# Tuning a minibinder against a Niveispirillum EndoU domain-containing protein

Target, a Niveispirillum EndoU domain-containing protein or part of it: MNGKWWRGTALAVMALASFAASPAIHSTQAATGCDDKGFHWSDGSPRLNLRHIFCGEIKNNGDPVGLHSKAMAATSPIIAGIDAKPAGPDGLYGATVRFSNGREKFSSFFPDRCSSAQIEKSIRFAASNKYGDARPWGFLGCSAPKERDEGYCVGDDGKRLVIRYGTNRDGDINTAFPLIGQDCP

Starting binder, 65 residues: KLTLEEVIEELYEYFKKKGKKEHYIYFKEKLESGEINDELKQAIEEMFDDDEDYDFVKKLLDKYK

Modelled complex:
Amino acid sequence: MNGKWWRGTALAVMALASFAASPAIHSTQAATGCDDKGFHWSDGSPRLNLRHIFCGEIKNNGDPVGLHSKAMAATSPIIAGIDAKPAGPDGLYGATVRFSNGREKFSSFFPDRCSSAQIEKSIRFAASNKYGDARPWGFLGCSAPKERDEGYCVGDDGKRLVIRYGTNRDGDINTAFPLIGQDCP
Amino acid sequence: KLTLEEVIEELYEYFKKKGKKEHYIYFKEKLESGEINDELKQAIEEMFDDDEDYDFVKKLLDKYK
Repeated sequence: MNGKWWRGTALAVMALASFAASPAIHSTQAATGCDDKGFHWSDGSPRLNLRHIFCGEIKNNGDPVGLHSKAMAATSPIIAGIDAKPAGPDGLYGATVRFSNGREKFSSFFPDRCSSAQIEKSIRFAASNKYGDARPWGFLGCSAPKERDEGYCVGDDGKRLVIRYGTNRDGDINTAFPLIGQDCP
Repeated sequence: KLTLEEVIEELYEYFKKKGKKEHYIYFKEKLESGEINDELKQAIEEMFDDDEDYDFVKKLLDKYK
């Protein structure tokens, strides 16, 4: 570990760090919404099934699954409507989600103020800070640390949310949703 | 159309074979209490770690009602 005894000199080592990424046309070609078939798994480890959470999915047998946020739902070609119940003080609500195939499911929804980026960060925080198991499967975590910046999804009342999540056999997060009426420990 | 007892027996045999006793206990409790509610439906639809388990439970409950 020979690098630590070097001190104090900001040499010209940093002089050539000026190469920037190529022109950012790639930003328009990244998956940006549910109408993009490439929008599915997040980067990183564990991966998060973003399509499941933000777009919904229809299984091969026609059964609808997923959709727990309105943040991207308007871009989803398989969502015909969302019949939401009134939100509580924390901004959480349940909804009947109507799919394009005429089938419906119940979903709990993250507060509408939370962006997809905040929700993803909160799910990753919950999964890295599991506090319990959910029955019959899945895990429980909180949406944010007690002391936090603006990057997390919290309730409209400023309280952290309880997130229930599940993992597949590879350890990737295949679903996550808020629990209505529960408090973080 | 299956009776409650027939559904519970099928749940037992399936989850015993899978080594998933807690799944069996959970679904039995919900069925016996009559708690077929939005929480149970979401749990079935969202939190299976195995698509085979989801398909089994979904199909079985369709036969009950």

The binder's third helix lies against target strands carrying K105, F106, S107, S108, T175 and F177. Its second helix meets the target's R135–P136–W137 loop. All structures and binding effects here are predictions, not laboratory findings.

Each round alters the current lead, initially the starting binder, and only an improvement replaces it. Residues belong to the binder unless marked as the target's.

## Round 1: Q42K/E46M/F48L

Problem: In helix 3, Q42 hydrogen-bonds to target S108, while E46 bonds to target H52, G66, H68 and T175 and pairs with target K105. Loop residue F48 rests on target W137. Is this variant a worse binder than the current lead?

Solution: Yes, it is predicted to bind far worse. No reliable pose emerges. Methionine cannot reproduce glutamate's polar network, one plausible cause.

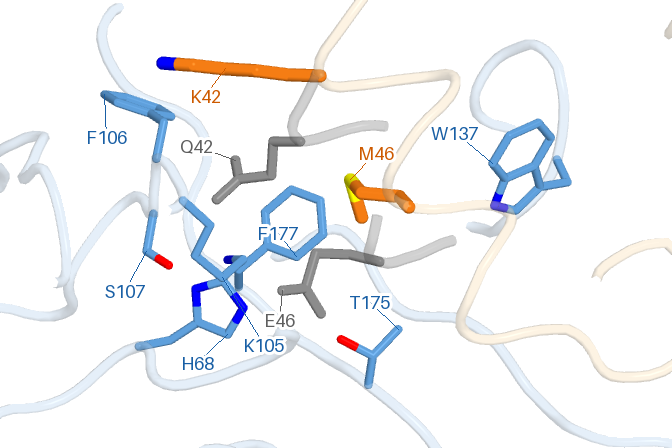
E46M and Q42K overlaid on the lead's pose near target H68, K105 and F106, with old side chains gray, new ones orange and target residues blue. In every panel, a dashed line is a polar contact in that particular model; the text goes by what most predictions agree on, which may be fewer bonds.

## Round 2: E29Q/D38I/M47W

Problem: E29 and D38 form salt bridges with target R135 and K85. Loop residue M47 touches target W137, R164 and F177. Would the changes make the complex more or less stable?

Solution: Much less stable, in the model. The binder's placement is uncertain, but neutralizing both acids may contribute.

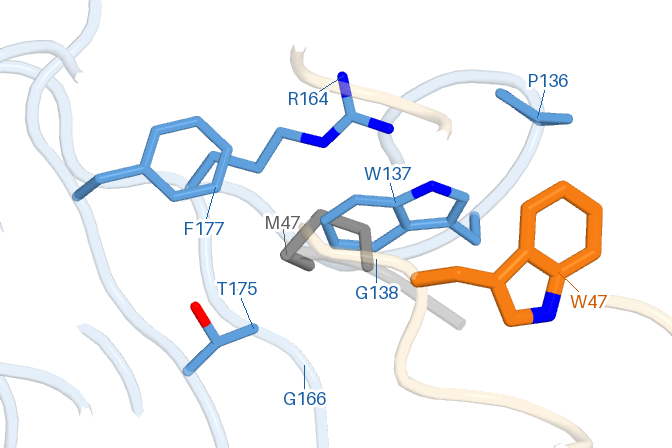
M47W beside target W137, R164 and F177.

## Round 3: H23L/E45L

Problem: H23 in helix 2 rests on target P136; E45 in helix 3 pairs with target K105. What happens to binding?

Solution: It likely goes down. L23 still meets the proline, but L45 only grazes target V65, and M47 loses its backbone bond to target W137. The missing salt bridge may matter.

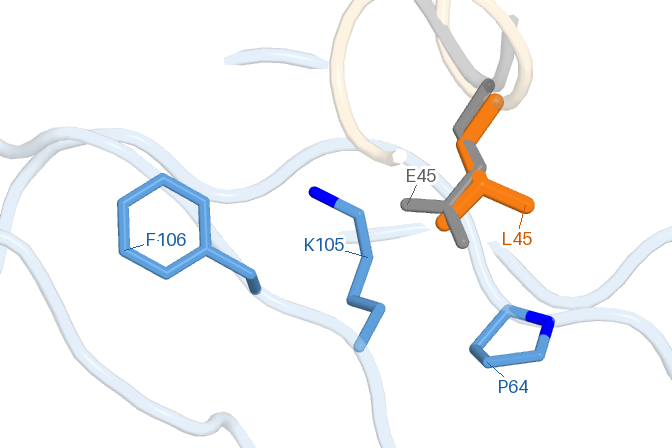
E45L near target K105 and F106.

## Round 4: E22R/E46N

Problem: E22 in helix 2 skims target R135 and P136; E46 holds its polar network. Is this a worse binder?

Solution: Yes, far worse by prediction, with no dependable pose. Asparagine is shorter and uncharged, so it probably serves target K105 poorly.

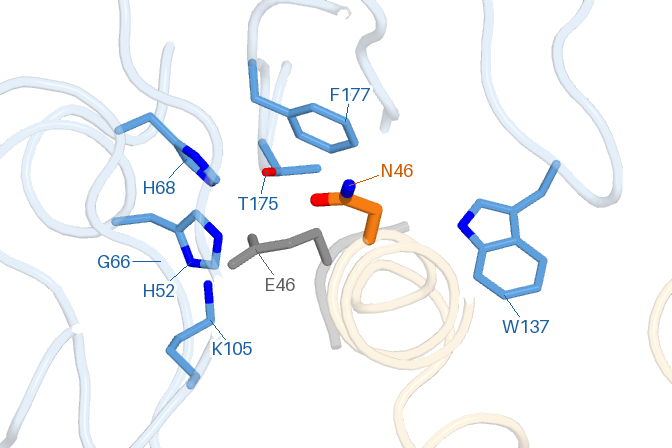
E46N overlaid on the lead's pose near target H52, H68 and K105.

## Round 5: A43M/E46R/F48M

Problem: A43 in helix 3 brushes target W137 and R164, E46 pairs with target K105, and F48 touches target W137. Does the complex gain or lose stability?

Solution: It is predicted to lose a great deal. The pose is unresolved, though R46 could be repelled by the lysine that attracts glutamate.

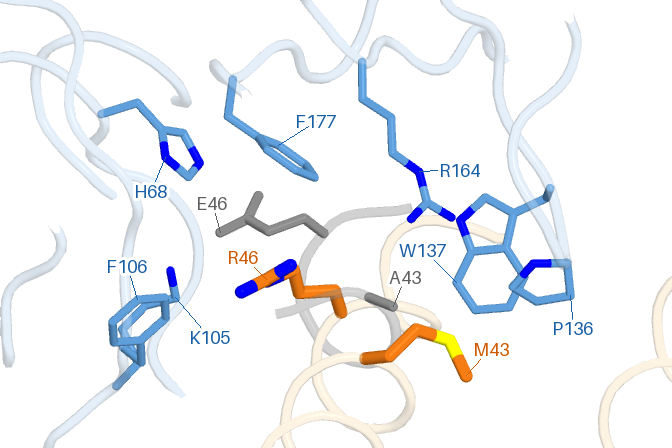
E46R and A43M overlaid on the lead's pose near target K105, W137 and R164.

## Round 6: D38N/E45Q/E46N

Problem: These helix 3 acids pair with target lysines, D38 with K85 and the others with K105. What happens to binding with amides instead?

Solution: It likely falls sharply. No trustworthy arrangement appears, suggesting that polarity without charge is insufficient somewhere along this face.

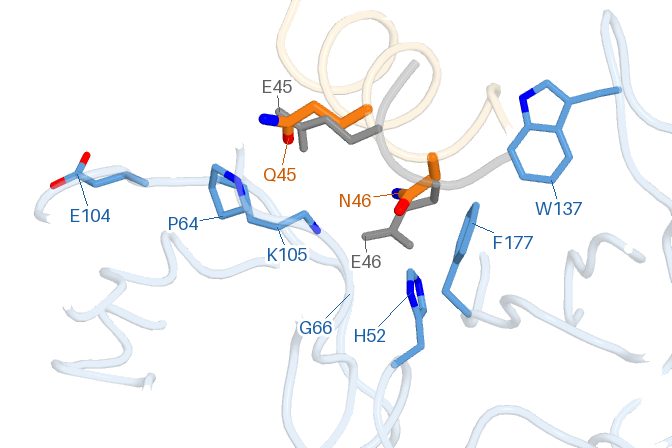
E46N and E45Q near target H52, G66 and K105.

## Round 7: F27I/M47I

Problem: F27 in helix 2 and M47 both lean on target W137. Do isoleucines make a worse binder?

Solution: Yes, predicted binding is weaker. I47 keeps the packing but not the backbone bond, I27 has no lasting contact, and K58 nears the like-charged target R103. Reduced coverage of the tryptophan may contribute.

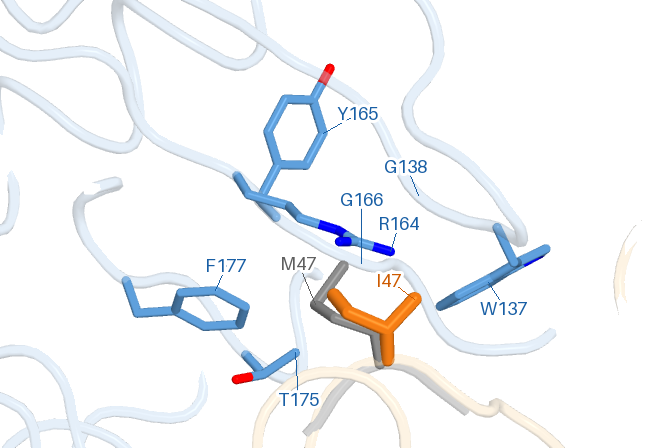
M47I beside target W137, R164 and F177.

## Round 8: Y26M/D51E/K58M

Problem: Y26 in helix 2 covers target R135 and P136, loop residue D51 pairs with target K59, and K58 in helix 4 grazes target D63. Would the complex be more or less stable?

Solution: Far less stable, as modelled. Without a credible pose, the cause is unclear; losing the ring at 26 is one candidate.

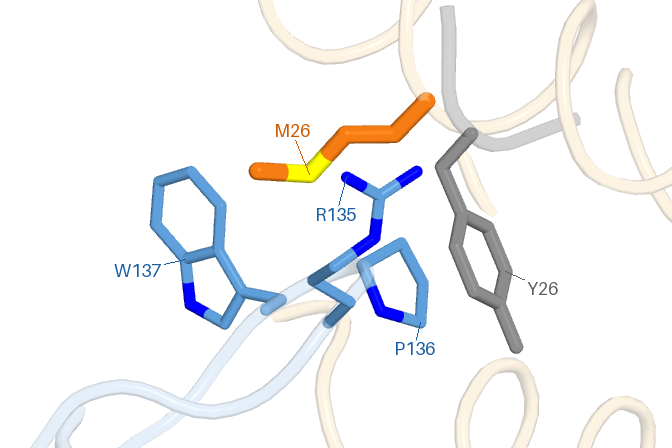
Y26M near target R135, P136 and W137.

## Round 9: D38S/D50Y

Problem: D38 touches target K85 and F106; loop residue D50 has no consistent partner. What happens to binding?

Solution: It likely drops steeply. The binder finds no definite position. Serine gives up the salt bridge, though the bulky tyrosine could also interfere.

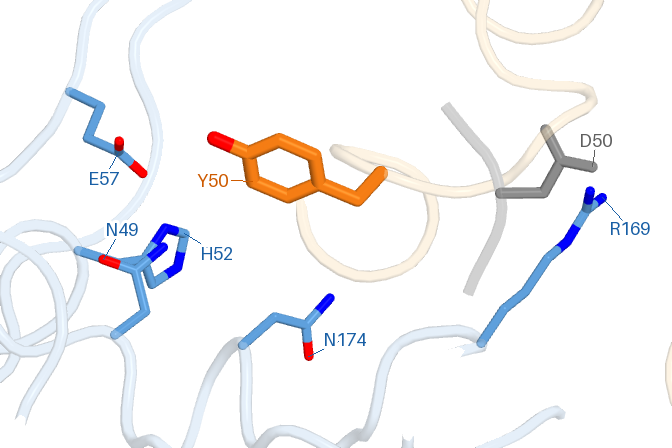
D50Y overlaid on the lead's pose near target H52, R169 and N174.

## Round 10: Y26W/E46D

Problem: Y26 lies on target R135 and P136; E46's partners include target H52 and T175. Is this a worse binder?

Solution: Yes, it is expected to bind worse. W26 keeps both contacts. D46 retains target G66, H68 and K105, but loses target H52 and bonds to target T175 only through its backbone. Reach probably matters alongside charge.

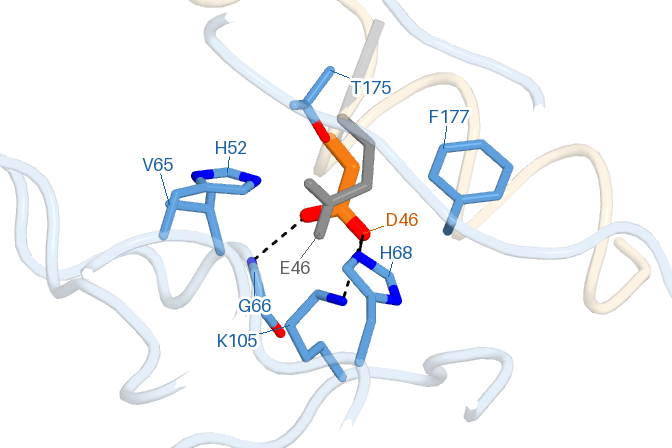
E46D among target H52, H68, K105 and T175.

## Round 11: F27S/M47Y

Problem: F27 and M47 both contact target W137. Would the changes make the complex more or less stable?

Solution: Much less stable, by prediction, and the pose is indeterminate. Serine removes a large hydrophobic surface, but the two effects cannot be separated.

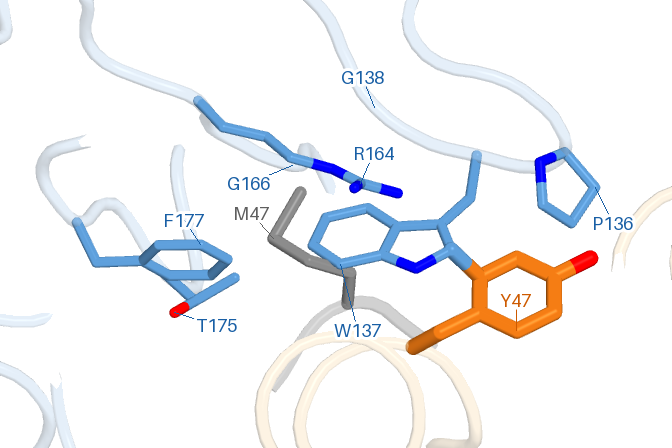
M47Y beside target W137, R164 and F177.

## Round 12: E46L/M47G/Y54R

Problem: E46 holds its network, M47 meets target W137, R164 and F177, and Y54 in helix 4 bonds to target D63. What happens to binding?

Solution: It likely falls a long way. L46 keeps only target F177, G47 makes little contact, R54 approaches the positive target K59, and Q42 loses part of its hold. New packing between K41 and target F106 apparently cannot compensate.

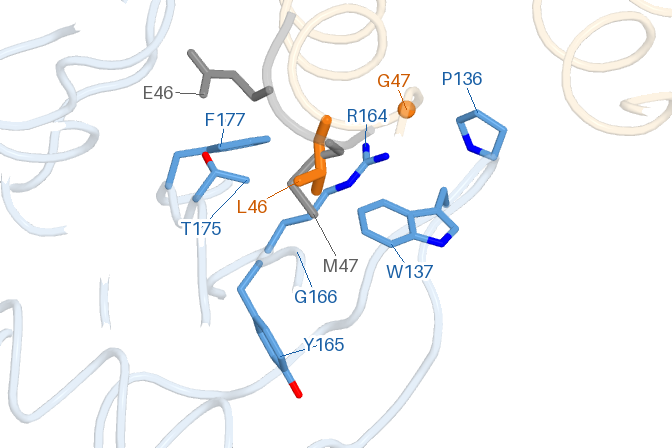
E46L and M47G near target W137, T175 and F177.

## Round 13: D38L/E45L/D51E

Problem: These acids pair with target K85, K105 and K59, respectively. Is the variant a worse binder?

Solution: Yes, far worse in the model, which settles on no pose. Leucines facing lysines probably sacrifice useful attraction.

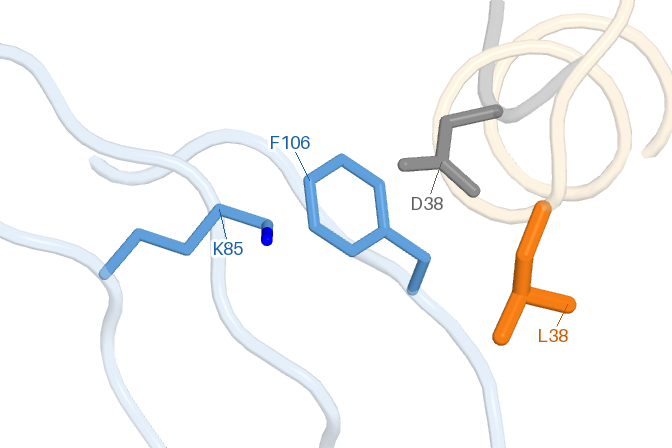
D38L beside target K85 and F106.

## Round 14: Y26F/F48P

Problem: Y26 covers target R135 and P136; F48 rests on target W137. Would the complex be more or less stable?

Solution: More stable, by prediction, so this becomes the current lead. Both residues keep their partners. E39, I44 and E46 gain packing on target F106, W137 and T175, respectively, while H23, E45 and M47 lose some contacts. Proline may stiffen the loop favorably, though neither change is tested alone.

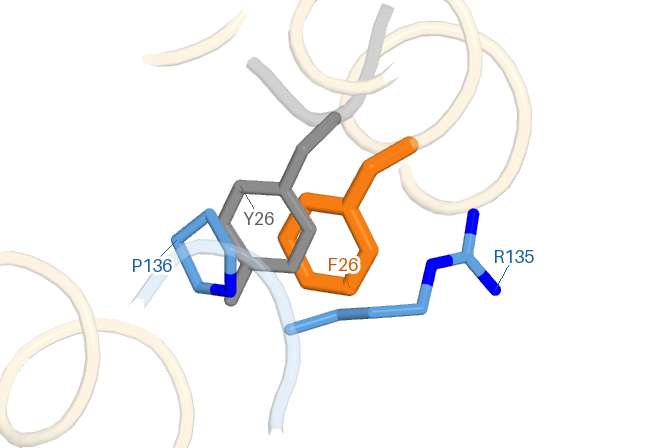
Y26F against target R135 and P136.

## Round 15: Q42I/A43Q

Problem: Q42 bonds to target S108 and lies against target F106, S107 and F177. A43 skims target P136, W137 and R164. What happens to binding?

Solution: It likely goes down sharply. Q43 gains bonds to target W137 and R164, and I42 still packs. However, isoleucine cannot hydrogen-bond to the serine, which may outweigh those gains.

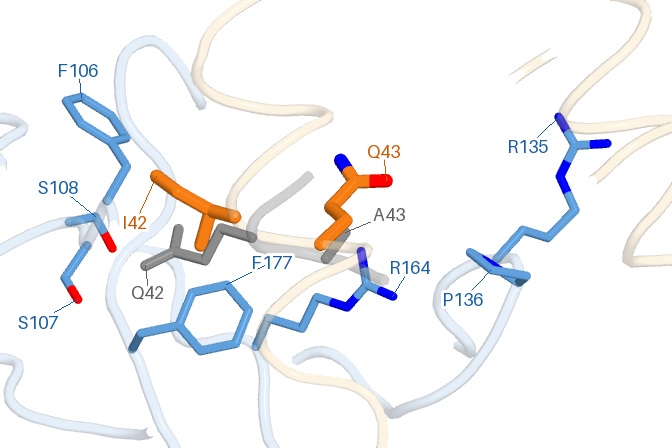
Q42I and A43Q near target F106, S108 and R164.

## Round 16: F26Y/E29D

Problem: F26 covers target R135 and P136, and E29 pairs with that arginine. Is this a worse binder than the current lead?

Solution: No, it is predicted to bind about the same, and the lead stays. Y26 touches only the arginine and D29 disengages. E22 picks up a salt bridge to target R135, perhaps compensating.

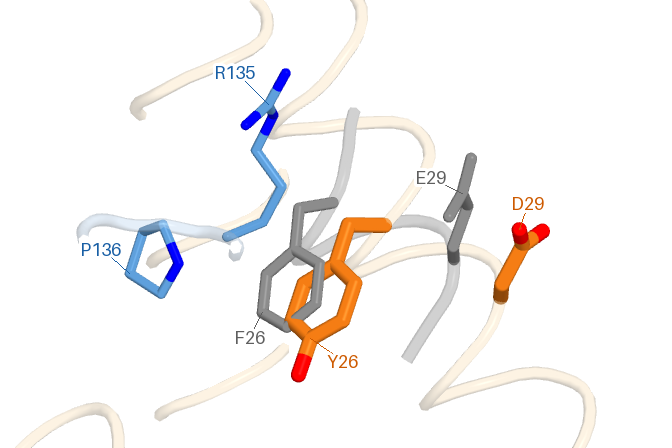
F26Y and E29D near target R135 and P136.

## Round 17: A43L/M47Y/D49E

Problem: A43 lightly contacts target P136, W137 and R164, M47 rests on target W137, and loop residue D49 pairs with target K59. Would the complex be more or less stable?

Solution: More stable, as modelled, making this the current lead. L43 packs against target R164 and F177, and its backbone bonds to target W137. Y47 and E49 keep their partners. E45 gains a bond to target F106's backbone, while E46 loses target H68. Leucine plausibly fills space that alanine leaves, but the credit is shared. M47Y also appears in round 11, so its context seems to matter.

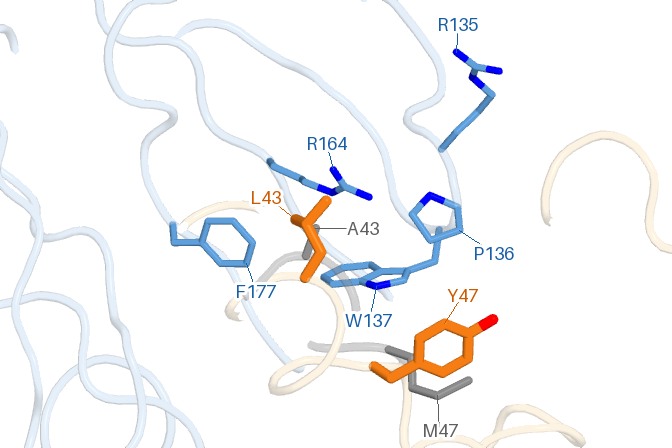
A43L and M47Y near target W137, R164 and F177.

## What this target wants

The best design carries Y26F/A43L/M47Y/F48P/D49E and is predicted to bind far better than the start, with a confidently modelled interface.

Final sequence: KLTLEEVIEELYEYFKKKGKKEHYIFFKEKLESGEINDELKQLIEEYPEDDEDYDFVKKLLDKYK

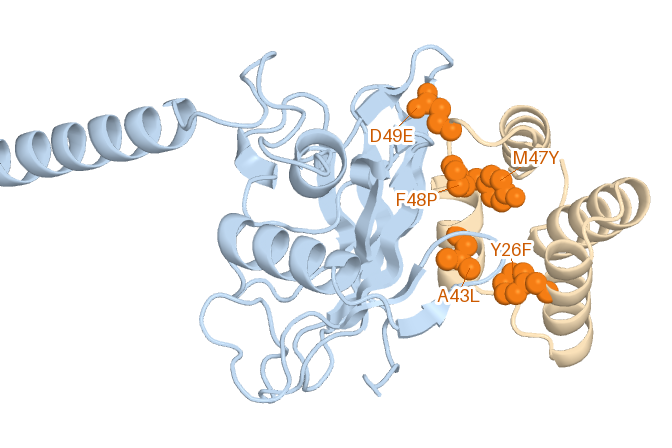
The final complex, target pale blue and binder pale orange, with side chains that differ from the start as orange spheres.

Because the changes come in groups, each preference is an inference. The predictions favor a polar center on helix 3: glutamine at 42 for target S108, and glutamate at 46 for target H52, G66, K105 and T175. Every variant replacing either fares worse. They also favor acids at 38, 45 and 49, facing target K85, K105 and K59.

Around target R135, P136 and W137, they favor phenylalanines at 26 and 27, with tyrosine at 47 and proline at 48. Leucine at 43 suits target R164 and F177. Position 29 appears more forgiving, at least with E22 nearby.

The predictions argue against neutralizing the acids at 38, 45 and 46, shortening E46, shrinking F27, or placing positive charges beside the target's lysines.